Substitutions in a minibinder against a bacterial YdhG-like protein

The target is a bacterial YdhG-like domain-containing protein, possibly a single domain of it.

Target sequence: MKHKPPFADPNVEKAYAEFPEDVRDDLLTLRALIFETAHSTDRVGEIEETLKWGQPAYLTPQTKSGSTIRLGTPKQGGFAIYTHCQTTIMSDFQALFPTEFSFDGNRAVQFQPDAPLPLDGLRLLIKSALTYHLK

Starting binder sequence: DLDDLLYDMYMRAESLEEAAWFAKDPAQLADIRRKYREYADAADRVAAALERGGISRRERRRLYREGRRLRREYRRLAERYPEVFRRLR

The two are predicted to dock like this:
């Protein structure tokens, strides 16, 4: 059973409320996908949802299994999912999907609000981040 | 520009937070946590400057100089404790 978890941190809830209206639902969809992927993936454990730089961030401190995922809105518009630039997460993902997504270097996949989210590919990205230290 | 500097500072702080997960002894942990605090404090100063706007050329140079110093110190810390920082790559 899939469930969108309630916000435990009111500052994160406020950050979602302050996202531009045209991208907020998409960012909430990515949030749900992060929690769903964590729930369905062994050895990830409980997600810590917090703010980093005013952006929602997703960590695995219980198991120490993953690298941090962040969600936000780039200056140029739209929305994005970020992985740590020192990891191989984004470059490995880009090698798998060289033409299917828009990338900001090795740190982000970027989206516009009026396009469907490719959830199957994004589950792979999220899983690779959440299990990064298990390899 | 200062946005790029801030991004780097936040990324280094995030790396230090994860490095602390893998510290082997109290001395390593203390060194990592001290560098984290230095990066977090520096990032706060850059973020505050960006929020205010109107950043003078002198202040901009000072913030970049601080960023370069912290990056050198980060590199030295990573070289000192390679078993910890290797986990992050």
């Amino acid at each position: 059973m899939k469930h969108k978890p309630p916000f435990a941190d009111p500052n994160v809830e406020k950050a979602y409320a302050e996202f531009p209206e045209d991208v907020r639902d998409d960012l909430l969809t990515l949030r749900a996908l992060i929690f769903e992927t964590a729930h369905s993936t062994d050895r990830v454990g409980e997600i810590e949802e917090t703010l980093k730089w005013g952006q929602p961030a997703y960590l695995t401190p219980q198991t120490k299994s993953g690298s941090t995922i962040r969600l936000g809105t780039p200056k140029q518009g739209g929305f994005a999912i970020y992985t740590h630039c020192q990891t191989t997460i984004m470059s490995d993902f880009q090698a798998l999907f060289p033409t299917e997504f828009s990338f900001d270097g090795n740190r982000a996949v970027q989206f516009q609000p009026d396009a469907p989210l490719p959830l199957d590919g994004l589950r792979l990205l999220i899983k690779s981040a959440l299990t990064y230290h298990l390899k | 520009d200062l946005d790029d500097l801030l991004y780097d500072m936040y990324m280094r702080a995030e790396s230090l937070e994860e490095a602390a997960w893998f510290a082997k002894d109290p001395a390593q942990l203390a060194d990592i946590r001290r560098k984290y605090r230095e990066y977090a404090d520096a990032a706060d100063r850059v973020a505050a400057a960006l929020e205010r706007g109107g950043i003078s050329r002198r202040e901009r140079r000072r913030l970049y100089r601080e960023g370069r110093r912290l990056r050198r110190e980060y590199r030295r810390l990573a070289e000192r404790y390679p078993e910890v920082f290797r986990r992050l790559r």

All structures and changes in binding described here were predicted by computation, and none was measured.

The first round made Met11→Glu in helix 1 of the starting binder, which served as the initial template. The methionine had packed against target Trp53, His84 and Cys85, with a backbone hydrogen bond to His84. The substitution was worth a look, because it impaired predicted binding. Glutamate formed a salt bridge with target Arg70 and kept the backbone bond, but no longer packed against Trp53 or His84. Placing a charge one turn from the binder's own Glu14 may have cost more than the salt bridge returned.

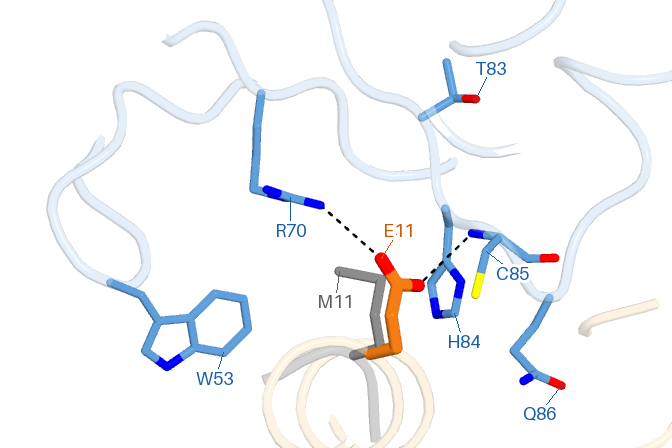
Met11→Glu near target Trp53, Arg70, His84 and Cys85, with the old side chain gray, the new one orange and target residues blue. Each close-up shows one of several predicted models, with close polar atoms joined by dashes; the text follows the consensus of the predictions, so the two can differ.

Round two tried Tyr10→Arg, where the tyrosine had lain against target Trp53. This made predicted binding stronger, and the variant became the template. Arginine lay against the same tryptophan, so the contacts alone did not explain the gain. A cation–π interaction with the indole ring is one plausible reason.

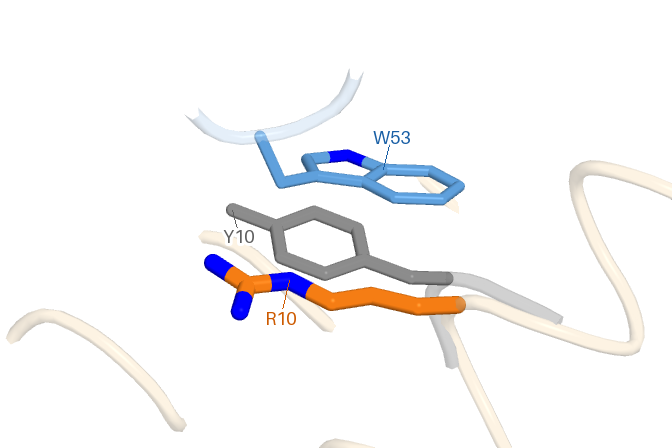
Tyr10→Arg beside target Trp53.

Round three combined Ala13→His and Trp21→Phe. The alanine had touched target Trp53, and the tryptophan had spread across target Thr60, Pro61 and Lys64. Modeling suggested that the binder lost a great deal of affinity. His13 still met Trp53, but binder Glu14 lost touch with it, and Phe21 retained only Lys64. The smaller ring probably covered that target loop poorly, although crowding by histidine could also have contributed.

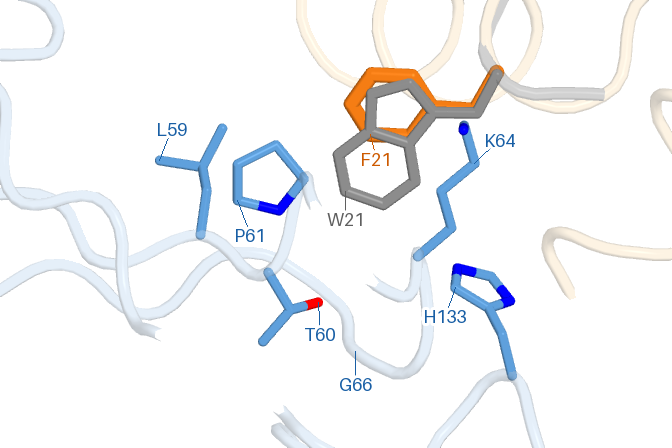
Trp21→Phe with target Thr60, Pro61, Lys64 and His133.

Round four made Ser15→Ala, removing a hydroxyl from a residue that hydrogen-bonded to target His84 and Gln86. My read of the prediction was that there was probably no real difference, and the template kept serine. Alanine only grazed those residues. The serine's bonds were perhaps worth little more than the bonds to water they replaced.

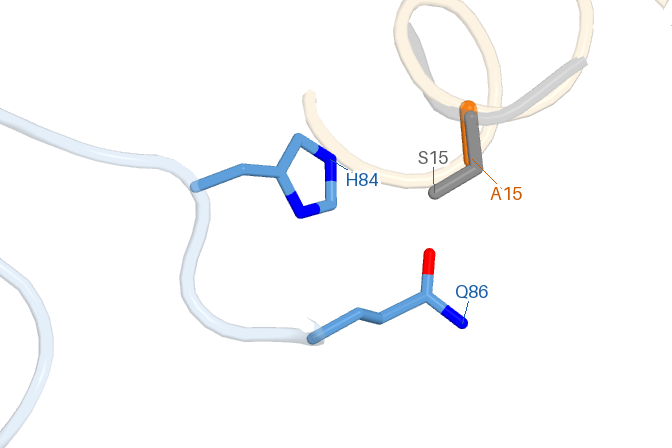
Ser15→Ala beside target His84 and Gln86.

Round five paired Tyr7→Ile with Arg10→Phe. Tyr7 had rested on target Cys85 and Arg107, and Arg10 on target Trp53. The variant's affinity was estimated to be far below the template's. Isoleucine reached Arg107 but not Cys85, while phenylalanine stayed on Trp53. Lost coverage at position 7 and the return to an uncharged ring at position 10 could both have mattered.

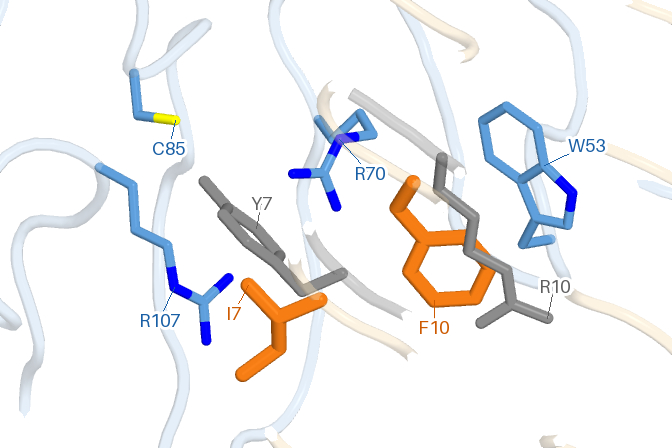
Tyr7→Ile and Arg10→Phe with target Trp53, Cys85 and Arg107.

Round six made Glu17→Ala and Glu18→Met. Glu17 had formed a salt bridge with target Lys52, while Glu18 had hydrogen-bonded to target His133 and to both the backbone and side chain of target Thr68. Given these substitutions, the model expected greatly diminished binding. Ala17 made no lasting contact, and Met18 merely leaned on target Ser67. The lost polar pairings were the likely cause, though the two positions could not be weighed separately.

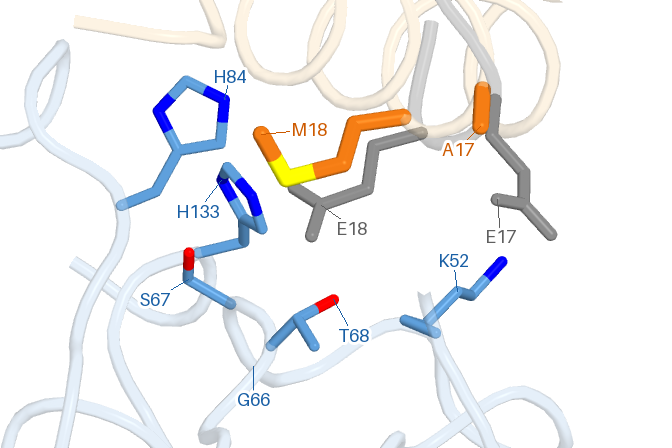
Glu17→Ala and Glu18→Met with target Lys52, Ser67, Thr68 and His133.

Round seven returned to Met11→Glu, now with Arg10 in the template. Here the methionine had packed against target His84 and Cys85, its backbone bonded to His84. Predicted binding was impaired again. Glutamate paired with target Arg70, packed against both of methionine's partners, and hydrogen-bonded to His84 and the Cys85 backbone. These attractive contacts did not account for the loss. With Glu14 still nearby, I suspected the cost of stripping water from neighboring carboxylates.

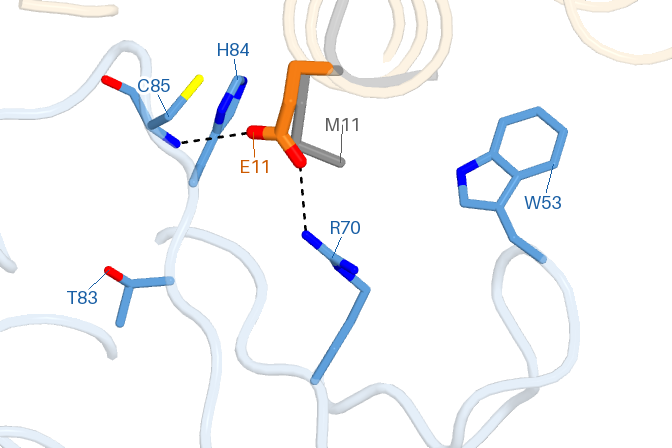
Met11→Glu with target Arg70, His84 and Cys85.

Round eight coupled Met11→Glu with Glu14→Ile. Met11 had sat on target His84 and Cys85, and Glu14 had packed against target Trp53, Thr68 and His84. Together the substitutions made predicted binding stronger, and both entered the template. Glu11 made the same contacts as in round seven, while Ile14 packed against Trp53, Arg70 and His84. Since only Ile14 distinguished the two variants, it was what turned the result around, at least alongside Glu11. It probably suited the ring surfaces better than a carboxylate did, and also relieved repulsion with Glu11.

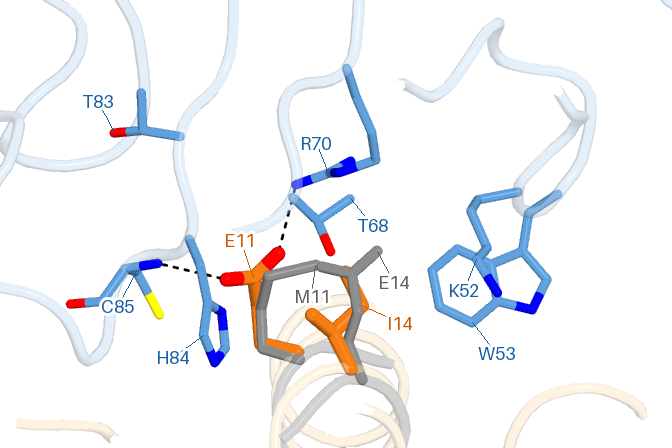
Met11→Glu and Glu14→Ile with target Trp53, Thr68, Arg70, His84 and Cys85.

Round nine made Glu11→Ala, trimming the side chain that bridged to target Arg70 and bonded to target His84 and Cys85. Modeling suggested that the binder lost affinity. Alanine scarcely reached His84 or Cys85, and the salt bridge was gone. With Ile14 beside it, the glutamate appeared to be earning its place, although methionine was never tested in that setting.

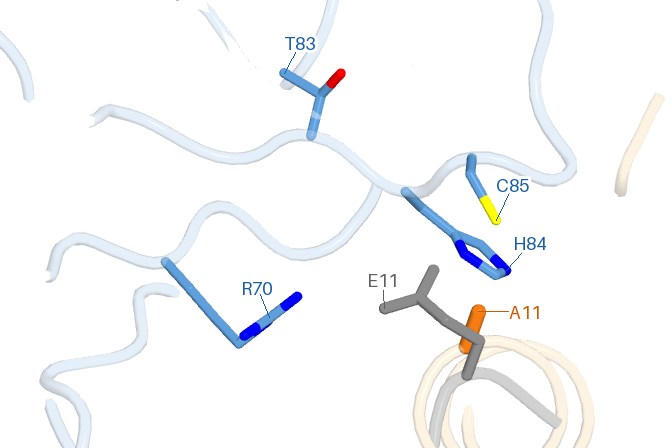
Glu11→Ala with target Arg70, His84 and Cys85.

Round ten combined Tyr7→Gln and Trp21→Met. The tyrosine had covered target Cys85 and Arg107. The tryptophan by now lay against target Thr60, Pro61, Lys64 and His133, with a backbone hydrogen bond to Lys64. I read the prediction as a probable loss in affinity. Gln7 gained a hydrogen bond to Arg107 but left Cys85, and Met21 held on to Lys64 alone. Flexible chains likely made poor replacements for broad rings, though either substitution could have carried most of the loss.

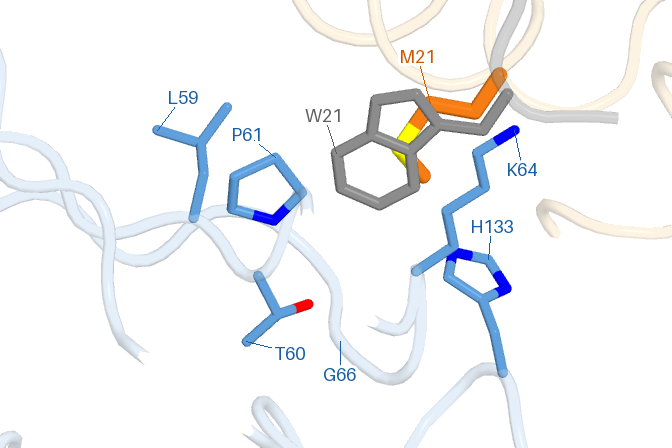
Trp21→Met with target Thr60, Pro61, Lys64 and His133.

Round eleven made Glu73→Gln in binder helix 3, at a position with no persistent contact with the target. The variant's affinity was estimated to be close to the template's, and it was not carried forward. Glutamine stayed clear of the target too, so this charge presumably mattered little.

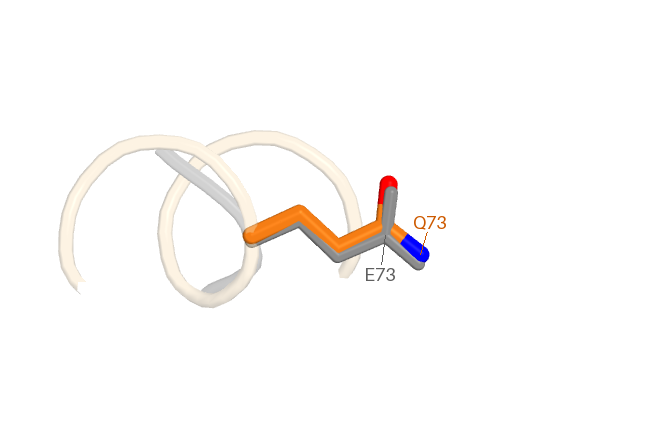
Glu73→Gln, with no target residue near enough to be drawn.

Round twelve made Asp8→Gly in binder helix 1, where the aspartate had not engaged the target. Given this substitution, the model expected essentially unaltered binding, and the template stayed as it was. Glycine made no contact either. It tends to destabilize helices, but no such cost was apparent here.

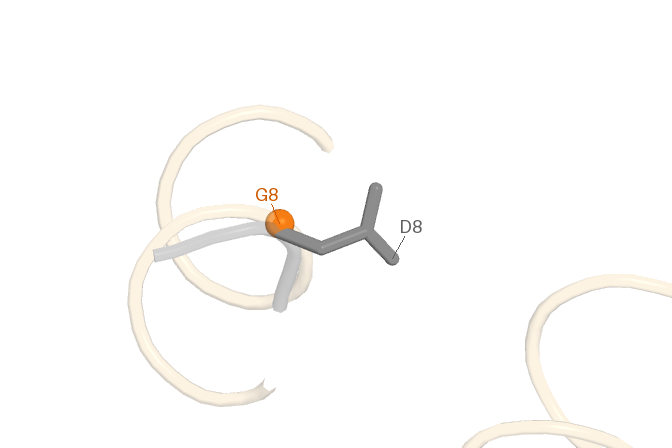
Asp8→Gly, with no target residue within drawing range.

Round thirteen paired Ser15→Asp with Arg89→Asn. The serine had hydrogen-bonded to target His84 and Gln86, and Arg89, at the binder's C-terminus, had made a backbone hydrogen bond with target Tyr132. The pair deserved a look, because it severely impaired predicted binding. Asp15 kept only the bond to His84, Asn89 just brushed Gln86 and Tyr132, and binder Glu11 no longer packed against His84. Since alanine had been tolerated at position 15, losing the Gln86 bond seemed an unlikely cause. An extra charge between binder Glu11 and Glu18, a loosened tail, or both were better candidates.

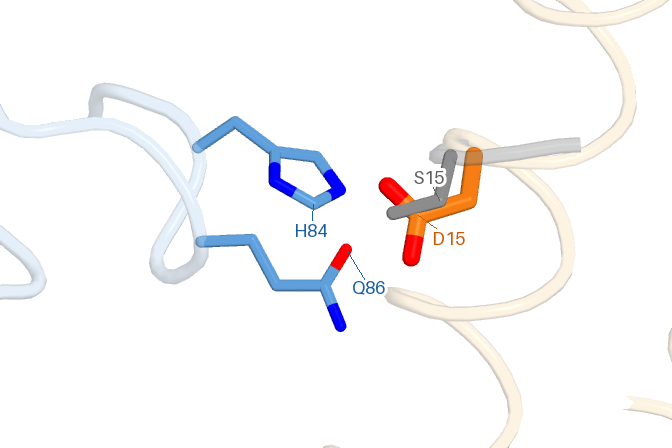
Ser15→Asp beside target His84 and Gln86.

Round fourteen made Asp31→Glu and Ala40→Val in binder helix 2, where neither original residue was in steady contact with the target. These made predicted binding stronger, and both were carried forward. The new residues also stayed off the target, and binder Ser15 even lost its bond to target Gln86, so the contacts offered no explanation. An effect on the binder's own fold was possible, but could not be assigned to either substitution.

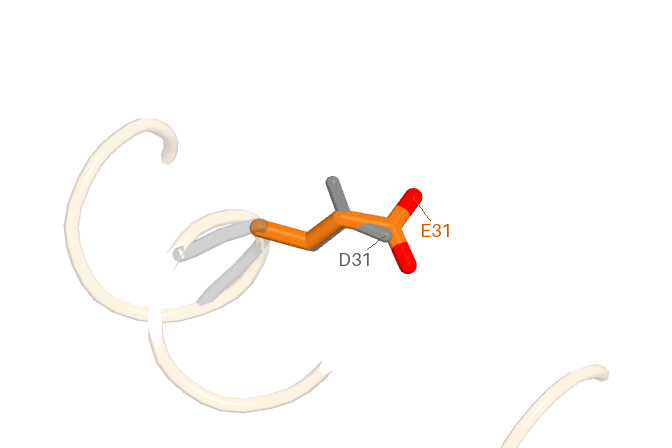
Asp31→Glu, with no target residue close enough to appear.

Round fifteen made Val84→Ile in binder helix 4, where the valine had no regular partner on the target. Modeling suggested that the binder gained affinity, and this became the template. Isoleucine found no partner either, but contacts shifted along helix 1. Ile14 reached target Thr68 and Ser15 regained target Gln86, while Glu18 let go of target Ser67. The extra carbon may have adjusted how the helices sat together, though that remained a guess.

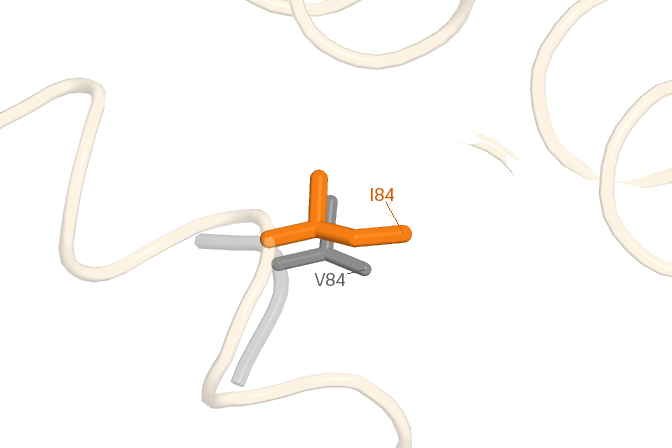
Val84→Ile in the binder, with no target residue nearby to draw.

Round sixteen combined Glu17→Val and Phe22→Thr. Glu17 had held the salt bridge to target Lys52, and Phe22 had packed against target Lys64 and His133. My read of the prediction was a probable large loss in affinity. The variant could not be placed reliably on the target, so its contacts were unknown. Removing a charge pair and an aromatic contact, while adding β-branched residues to the helix, could plausibly have undone the fit.

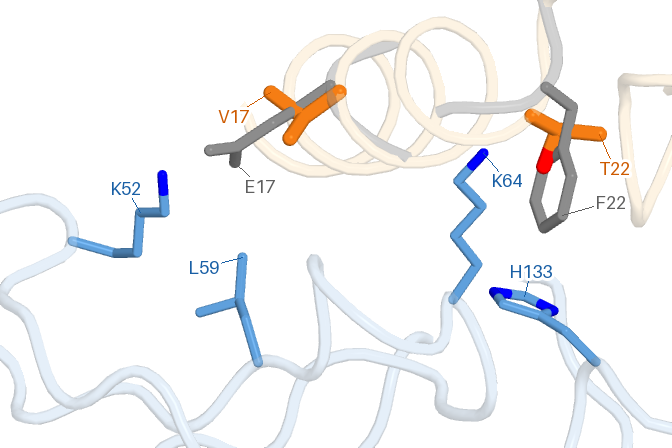
Glu17→Val and Phe22→Thr laid onto the earlier design's pose, with target Lys52, Leu59, Lys64 and His133.

The best design was the template from round fifteen, carrying Tyr10→Arg, Met11→Glu, Glu14→Ile, Asp31→Glu, Ala40→Val and Val84→Ile. It was predicted to bind far better than the starting binder, and its interface was modeled with confidence.

Final binder sequence: DLDDLLYDMRERAISLEEAAWFAKDPAQLAEIRRKYREYVDAADRVAAALERGGISRRERRRLYREGRRLRREYRRLAERYPEIFRRLR

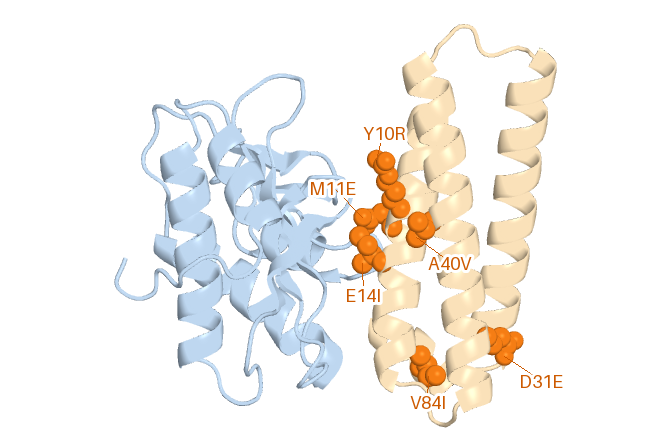
The whole final complex, with the target pale blue, the binder pale orange and side chains that differ from the start as orange spheres.

The predictions favored a binder whose first helix carried most of the interface. The clearest preferences were for arginine at binder position 10 against target Trp53, isoleucine at 14 among target Trp53, Thr68, Arg70 and His84, and glutamate at 11 facing target Arg70. That glutamate was favorable with Ile14 and unfavorable with Glu14, so crowded acids there looked like something to avoid. Binder position 15 accepted serine or alanine, and positions 8 and 73 tolerated the substitutions tried. Binder Glu31 with Val40, and Ile84, were favored without steady target contacts of their own.

The remaining preferences rested on paired substitutions and were less certain individually. The predictions favored keeping large binder aromatics: Tyr7 on target Cys85 and Arg107, Trp21 across the target loop from Thr60 to Lys64, and Phe22 on target Lys64 and His133. They also favored binder Glu17 for target Lys52, Glu18 for target Thr68 and His133, a small Ala13 beside target Trp53, and Arg89 at target Tyr132. On this evidence, the changes to avoid were shrinking those rings, replacing Glu17 or Glu18 with nonpolar residues, and putting aspartate at position 15 together with a shorter side chain at 89.